Side-chain replacements in a minibinder against a Campylobacterota DNA-binding protein

The target was a DNA-binding protein from Campylobacterota, or possibly one domain of it. Its site spanned helices, strands and loops and mixed basic, polar and aromatic side chains. The binder had 83 residues. All structures and binding effects were computed with a model, and none was measured.

Target sequence: MENAKPINPKKEKDATRLTTSKLAAQLEMKTNELNKKLVLLGYLEKKNKNFYLTQEGKKAGGTTKSTGTRAYVLWDASMLEKLKEPMA

Starting binder sequence: NEMLRALSQASAEEFDDFFDYNTQRLDNLLDGSDEPVTPSDIEEIMRDVGIAMRVLRRRGMFRILRKYIRLYRRLRRVLRRLQ

Backbone model:
Amino acid sequence: MENAKPINPKKEKDATRLTTSKLAAQLEMKTNELNKKLVLLGYLEKKNKNFYLTQEGKKAGGTTKSTGTRAYVLWDASMLEKLKEPMA
Amino acid sequence: NEMLRALSQASAEEFDDFFDYNTQRLDNLLDGSDEPVTPSDIEEIMRDVGIAMRVLRRRGMFRILRKYIRLYRRLRRVLRRLQ
């Protein structure tokens, strides 16, 4: 820990991004259950055997990280609060 | 190879995220319900994991490599069941 703690919200936000599996774990859900919920909310779309981030998902807190030819989604930690509410 | 170049510069955190991504790829296939899983689906993941393992070994990141080896072994078991 360099300083007591950072006060920069941008750096703190970037440091708390979560993969879908880590997000699911904190919500006490299976990753597949969370993926289905994210599709229902319009934040992901399923194409064949893969999930892709939608424009609404980007607005909600998702971002795409590239590893060469593969891309995966990282979610802002604020998604935890948005997703803890039960769906109607 | 674009993935090899990207992973050669990756941090430990990025390898952890990429590990989670590939684990999720497998879990989504196995729990994906309506679509049949093919050997090609598994082999695609194994190729990506294998590239990561090669880079991790070359860079001496052996604790992370051990995680990837376990995932690779899991992928092989699934592939065997499909054949």
């Amino acid at each position: 820990m360099e300083n007591a703690k950072p006060i920069n919200p941008k750096k703190e936000k970037d440091a708390t991004r979560l993969t879908t599996s880590k997000l699911a774990a904190q919500l006490e859900m299976k990753t597949n259950e969370l993926n289905k919920k994210l599709v229902l909310l319009g934040y992901l779309e399923k194409k064949n055997k893969n999930f892709y981030l939608t424009q609404e998902g980007k607005k909600a807190g998702g971002t795409t990280k590239s590893t060469g030819t593969r891309a995966y989604v990282l979610w802002d930690a604020s998604m935890l609060e948005k997703l803890k509410e039960p769906m109607a | 190879n674009e993935m090899l170049r990207a992973l050669s510069q990756a941090s430990a955190e990025e390898f952890d995220d990429f590990f989670d991504y590939n684990t999720q790829r497998l879990d989504n296939l196995l729990d994906g319900s309506d679509e049949p899983v093919t050997p090609s689906d598994i082999e695609e993941i194994m190729r990506d994991v294998g590239i990561a393992m090669r880079v991790l070994r070359r860079r001496g990141m052996f604790r992370i490599l051990r995680k990837y080896i376990r995932l690779y072994r899991r992928l092989r078991r699934v592939l065997r069941r499909l054949q």

The starting binder served as the first working design. Throughout, replaced residues belong to the binder and their contact partners to the target.

The first design combined E2T, E35Y and P36D. Glu2 in helix 1 had rested on Gly68, while the loop residues Glu35 and Pro36 met Lys49. Predicted binding ended up about the same, and the working design stood. The contacts persisted, including position 36's hydrogen bond to Lys49, which used the binder's backbone and probably needed no particular side chain.

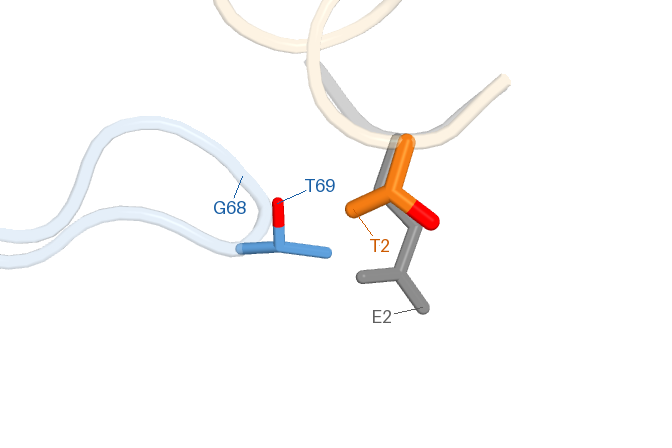
E2T near target Gly68 and Thr69, with the old side chain gray, the new one orange and target residues blue. Throughout, dashed lines are the polar contacts of just the one model drawn; only those that persist from model to model count as bonds in the text.

D20Y and Y21S altered helix 2, where Asp20 had a hydrogen bond to Thr19 and a salt bridge to Lys22, and Tyr21 lay against Arg70 and Tyr72. The prediction was a large regression. The binder could not be placed reliably, perhaps because a charge pair and aromatic packing were removed together.

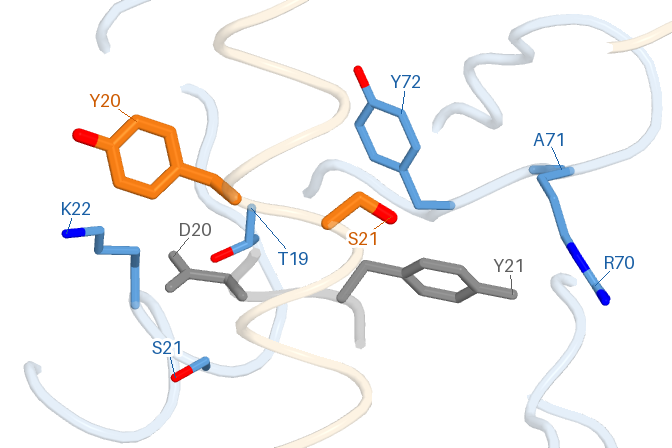
D20Y and Y21S with target Thr19, Lys22, Arg70 and Tyr72.

M3D and F18H changed Met3, which had touched Arg70, and Phe18, which had contacted Thr67 and Tyr72. They made for a worse predicted binder. Asp3 hydrogen-bonded to the Thr69 backbone, His18 kept only Thr67, and binder Asp17 lost its bridge to Lys22. Reduced nonpolar packing may have been the cost.

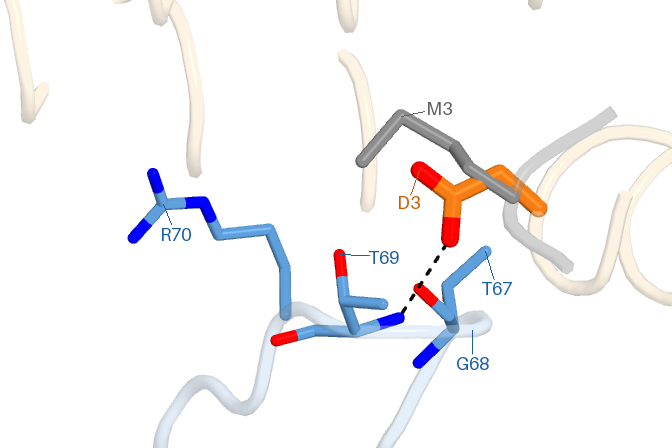
M3D beside target Thr67, Gly68, Thr69 and Arg70.

Q24I, L29F and E44K replaced residues that had met Thr31, Lys49 and Arg70, respectively, the last through a salt bridge from helix 3. According to the model, they likely diminished binding greatly. No dependable pose emerged. Lys44 may have repelled Arg70, though its effect was not isolated.

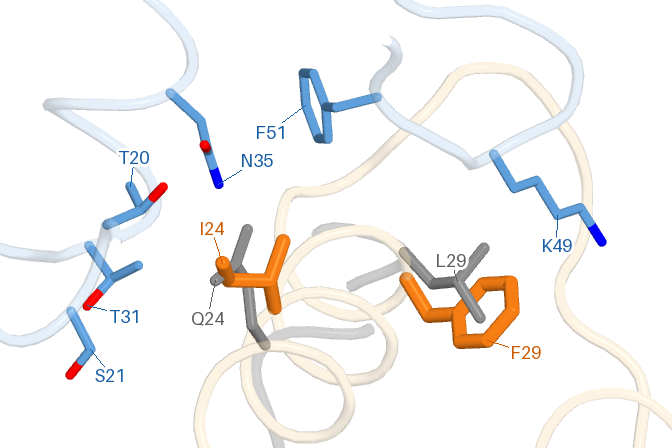
Q24I and L29F near target Ser21, Thr31, Lys49 and Phe51.

D16S, F18M and Y21F changed Asp16, which had paired with Lys22, and the rings lying against Thr67, Arg70 and Tyr72. Predicted binding was down. Met18 and Phe21 kept those partners, but Ser16 only grazed Lys22, and helix 1 lost contact with Gly68 and Arg70. Either loss could have contributed.

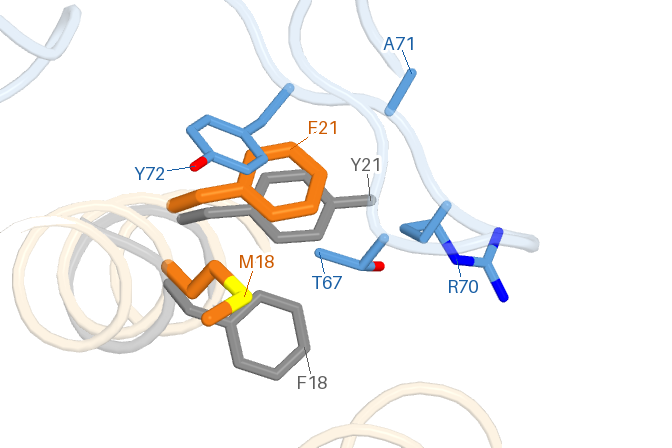
Y21F and F18M with target Thr67, Arg70 and Tyr72.

N28H, P36V and D48K replaced Asn28 against Phe51, Pro36 beside Lys49, and Asp48, which had a salt bridge to Arg70. The binder ended up far worse in predicted binding. Its position was uncertain, plausibly because a positive charge now faced the arginine.

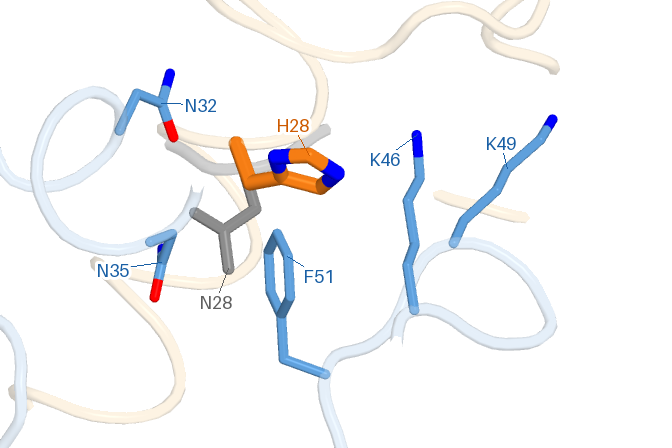
N28H near target Asn32, Lys46 and Phe51.

D20E and E44D lengthened the acid at Thr19 and Lys22 and shortened one at Arg70. The model indicated a large regression. Glu20 traded its partners for a hydrogen bond to Ser21, and Asp44 made no lasting contact. Since the charges were unchanged, side-chain reach probably mattered.

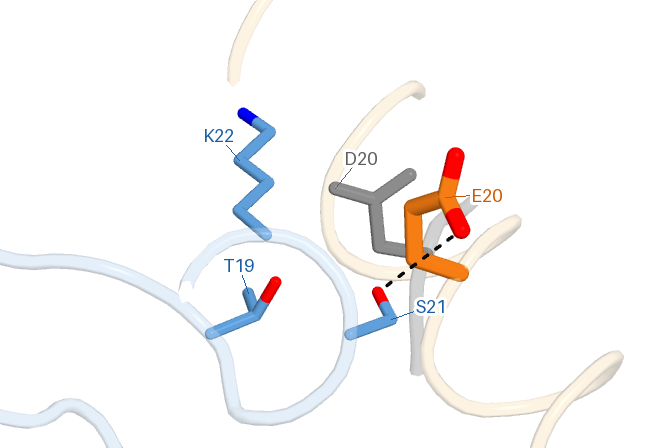
D20E with target Thr19, Ser21 and Lys22.

D20P, L29A and E44K changed the residues meeting Thr19 and Lys22, Lys49, and Arg70, respectively. They made for a far worse predicted binder, with no reliable placement. Proline tends to disrupt helices and could not pair with Lys22, while Lys44 again risked repulsion.

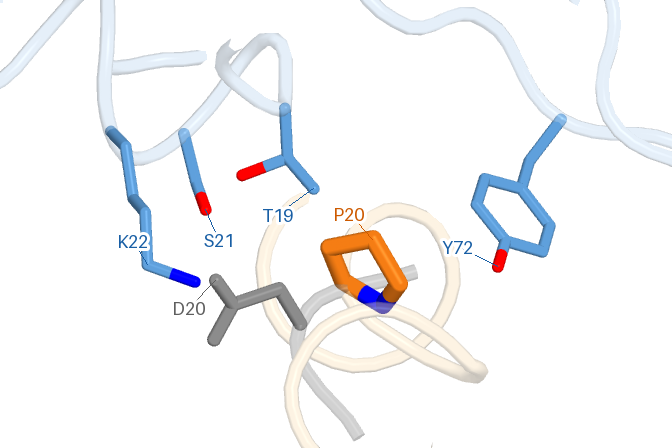
D20P, laid onto the earlier design's pose, near target Thr19 and Lys22.

L7A and R25L replaced Leu7, which had brushed Thr67, and Arg25, which sat near the like-charged Arg70. The model suggested that binding likely fell sharply. The pose was unresolved, and the old contacts did not explain why.

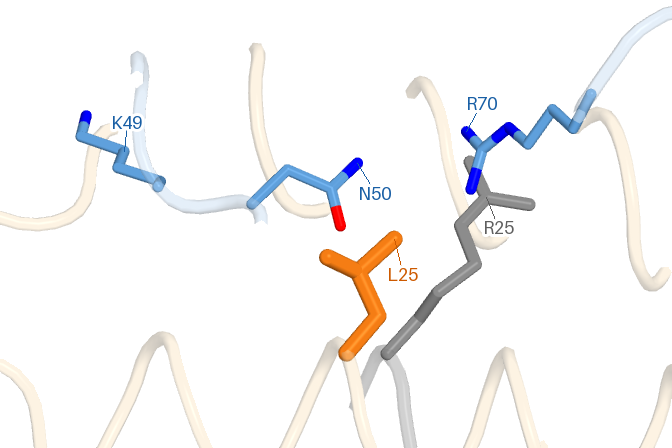
R25L near target Lys49, Asn50 and Arg70.

D17H and D31Y removed acids from helix 2. Asp17 had touched Thr19 and Tyr72 and paired with Lys22, and Asp31 had hydrogen-bonded to Asn32. Predicted binding was up, and this became the working design. His17 gave up the salt bridge but extended its packing to Leu74, whereas Tyr31 hardly met Asn32. The broader packing may have helped, but neither replacement was tested alone.

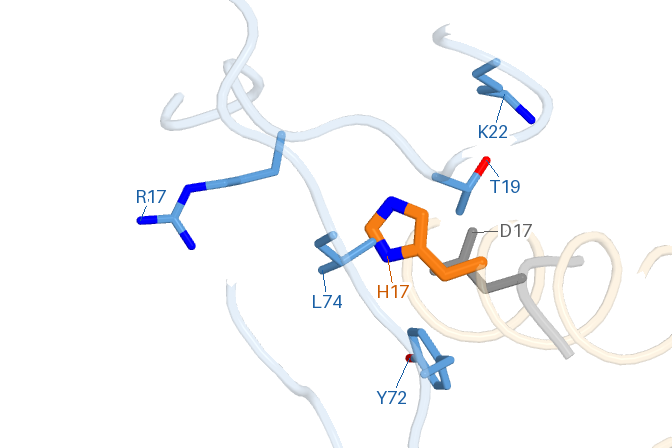
D17H with target Thr19, Lys22, Tyr72 and Leu74.

The next design added Q24E, S33E and L56A. Gln24 had touched Thr31 and hydrogen-bonded to the Ser21 backbone, Ser33 had skimmed Lys46 and Lys49, and Leu56 had no regular partner. The binder ended up far better in predicted binding, and all three were carried forward. Glu24 settled against Thr20 and Ser21, bonding to both the backbone and side chain of Ser21. Glu33 paired with Lys36, and Ala56 stayed clear of the target. A carboxylate suits the exposed backbone NH groups and hydroxyls at the start of a helix, making Glu24 a plausible contributor.

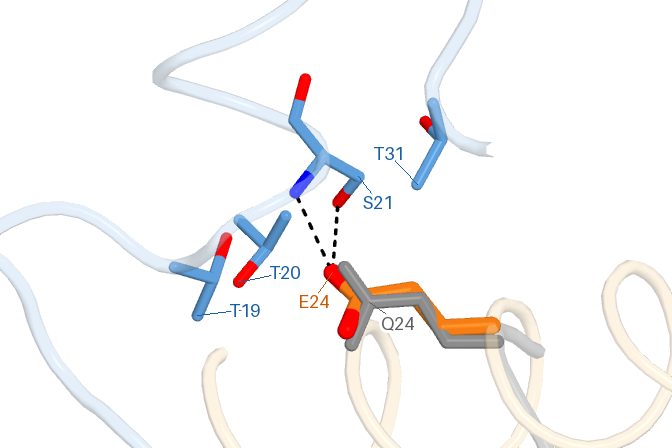
Q24E with target Thr20, Ser21 and Thr31.

E13H and Y21V replaced Glu13, near the target's like-charged Asp14, and Tyr21, against Arg70 and Tyr72. The prediction showed little change, and the working design was retained. His13 lacked a steady partner, Val21 kept only Tyr72, and binder Glu44 parted from Arg70. Relieved repulsion might have offset these losses.

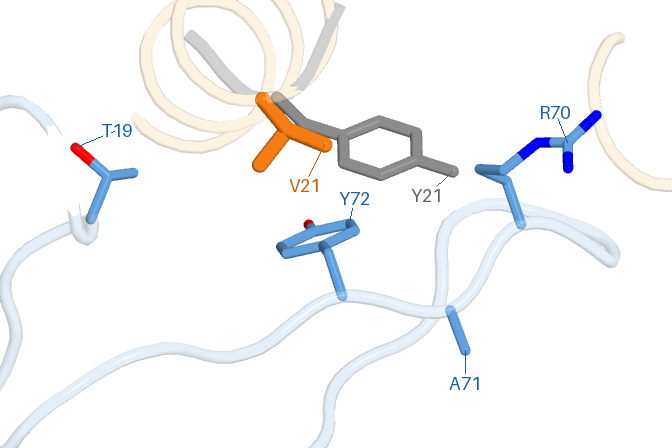
Y21V with target Arg70, Ala71 and Tyr72.

E13Q neutralized the same acid near Asp14, while H17D restored aspartate against Thr19, Tyr72 and Leu74. They made for an essentially unchanged predicted binder and were not kept. Gln13 drew away from the target, and Asp17 retained the histidine's partners. Reaching Leu74 therefore did not require histidine, which weakened the case for crediting it with the earlier gain.

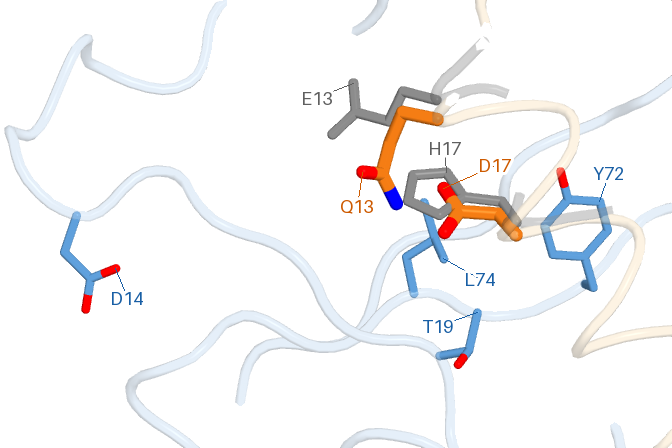
H17D and E13Q with target Asp14, Thr19, Tyr72 and Leu74.

F18Y and Y21R changed Phe18, now against Thr67 and Arg70, and its neighbor Tyr21, against Arg70 and Tyr72. By the model's account, they likely weakened binding greatly. Tyr18 kept only Thr67. Arg21 hydrogen-bonded to the Ala71 backbone but brought positive charge close to Arg70, and binder Glu44 and Asp48 no longer packed on that arginine. Repulsion was a likely factor.

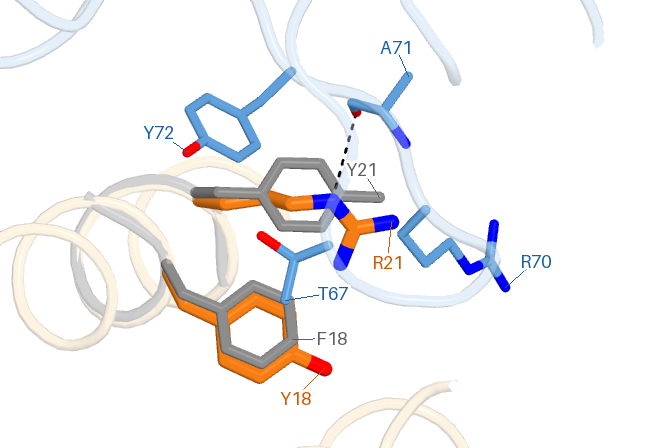
Y21R and F18Y with target Thr67, Arg70, Ala71 and Tyr72.

E24S and D48Q removed the acids engaging Thr20 and Ser21, and Arg70, respectively. Predicted binding was sharply down. Ser24 made only glancing contact with Thr31, and Gln48 touched Arg70 without a salt bridge. The shorter reach at 24 and the lost charges could each have contributed.

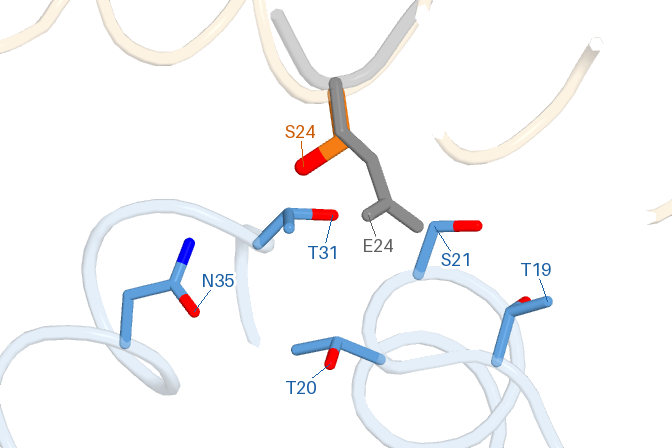
E24S near target Thr20, Ser21 and Thr31.

N28D and E33S replaced Asn28, which had hydrogen-bonded to Asn35 and rested on Phe51, and Glu33, which had paired with Lys36. The binder ended up with better predicted binding and became the working design. Asp28 kept Phe51 and formed a salt bridge to Lys46, while the restored Ser33 only brushed that lysine. The new pairing probably outweighed the lost one, and Glu33 appeared dispensable.

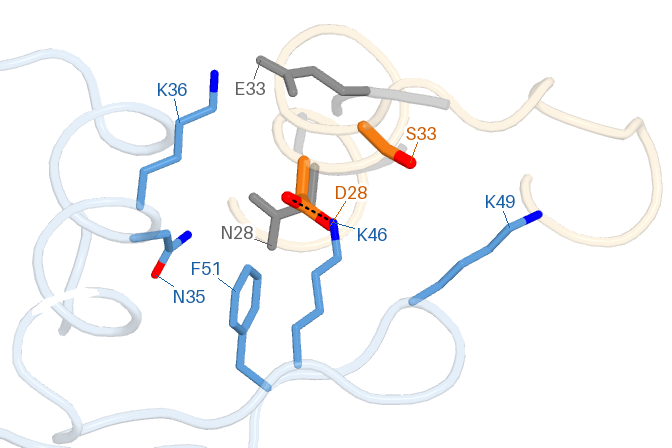
N28D and E33S with target Asn35, Lys36, Lys46 and Phe51.

H17F and L29V changed His17, against Thr19, Tyr72 and Leu74, and Leu29, which was marginally in contact with Lys49. The prediction was a large regression, without a trustworthy pose. Phenylalanine may have fitted poorly where polar residues had served, or the branched valine may have destabilized helix 2.

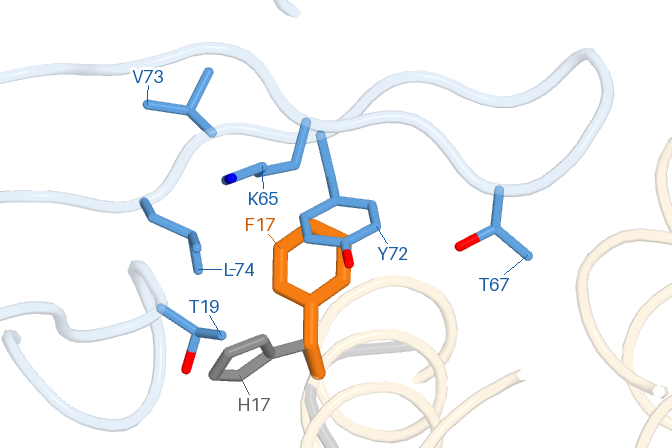
H17F, laid onto the earlier design's pose, near target Thr19, Tyr72 and Leu74.

F18L and E44G replaced Phe18, against Thr67 and Arg70, and Glu44, paired with Arg70. According to the model, they likely had little effect on binding, and the working design stood. Leu18 lay against Thr67 and Tyr72, Gly44 lost contact, and binder Asp16 no longer bridged to Lys22. New helix 1 contacts with Gly68 and Thr69 may have compensated.

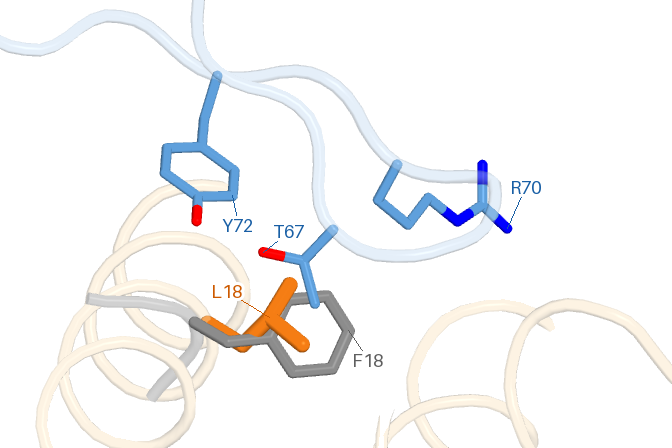
F18L with target Thr67, Arg70 and Tyr72.

The best design overall carried D17H, Q24E, N28D, D31Y and L56A. It had a confidently modelled interface and was predicted to bind far better than the start.

Final binder sequence: NEMLRALSQASAEEFDHFFDYNTERLDDLLYGSDEPVTPSDIEEIMRDVGIAMRVARRRGMFRILRKYIRLYRRLRRVLRRLQ

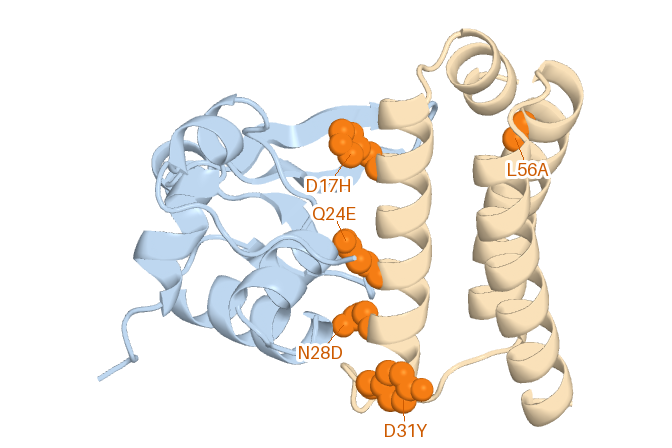
The final complex, with the target pale blue, the binder pale orange and side chains differing from the start shown as orange spheres.

The predictions favored a binder presenting well-placed acids along helix 2: Asp20 toward Thr19 and Lys22, Glu24 toward Thr20 and Ser21, and Asp28 toward Lys46. Nearby, they favored nonpolar packing from positions 18 and 21 against Thr67, Arg70 and Tyr72. Phenylalanine or leucine served at 18, tyrosine or valine at 21, and histidine or aspartate at 17. Helix 3 supplied acids for Lys49 and Arg70, with Asp48 worth retaining and Glu44 apparently dispensable.

The predictions disfavored new positive charges near Arg70, at positions 21, 44 or 48. Designs that replaced Asp20, even with glutamate, or that altered Leu29 also fared poorly. Because replacements always came in groups, these preferences for individual positions remained inferences.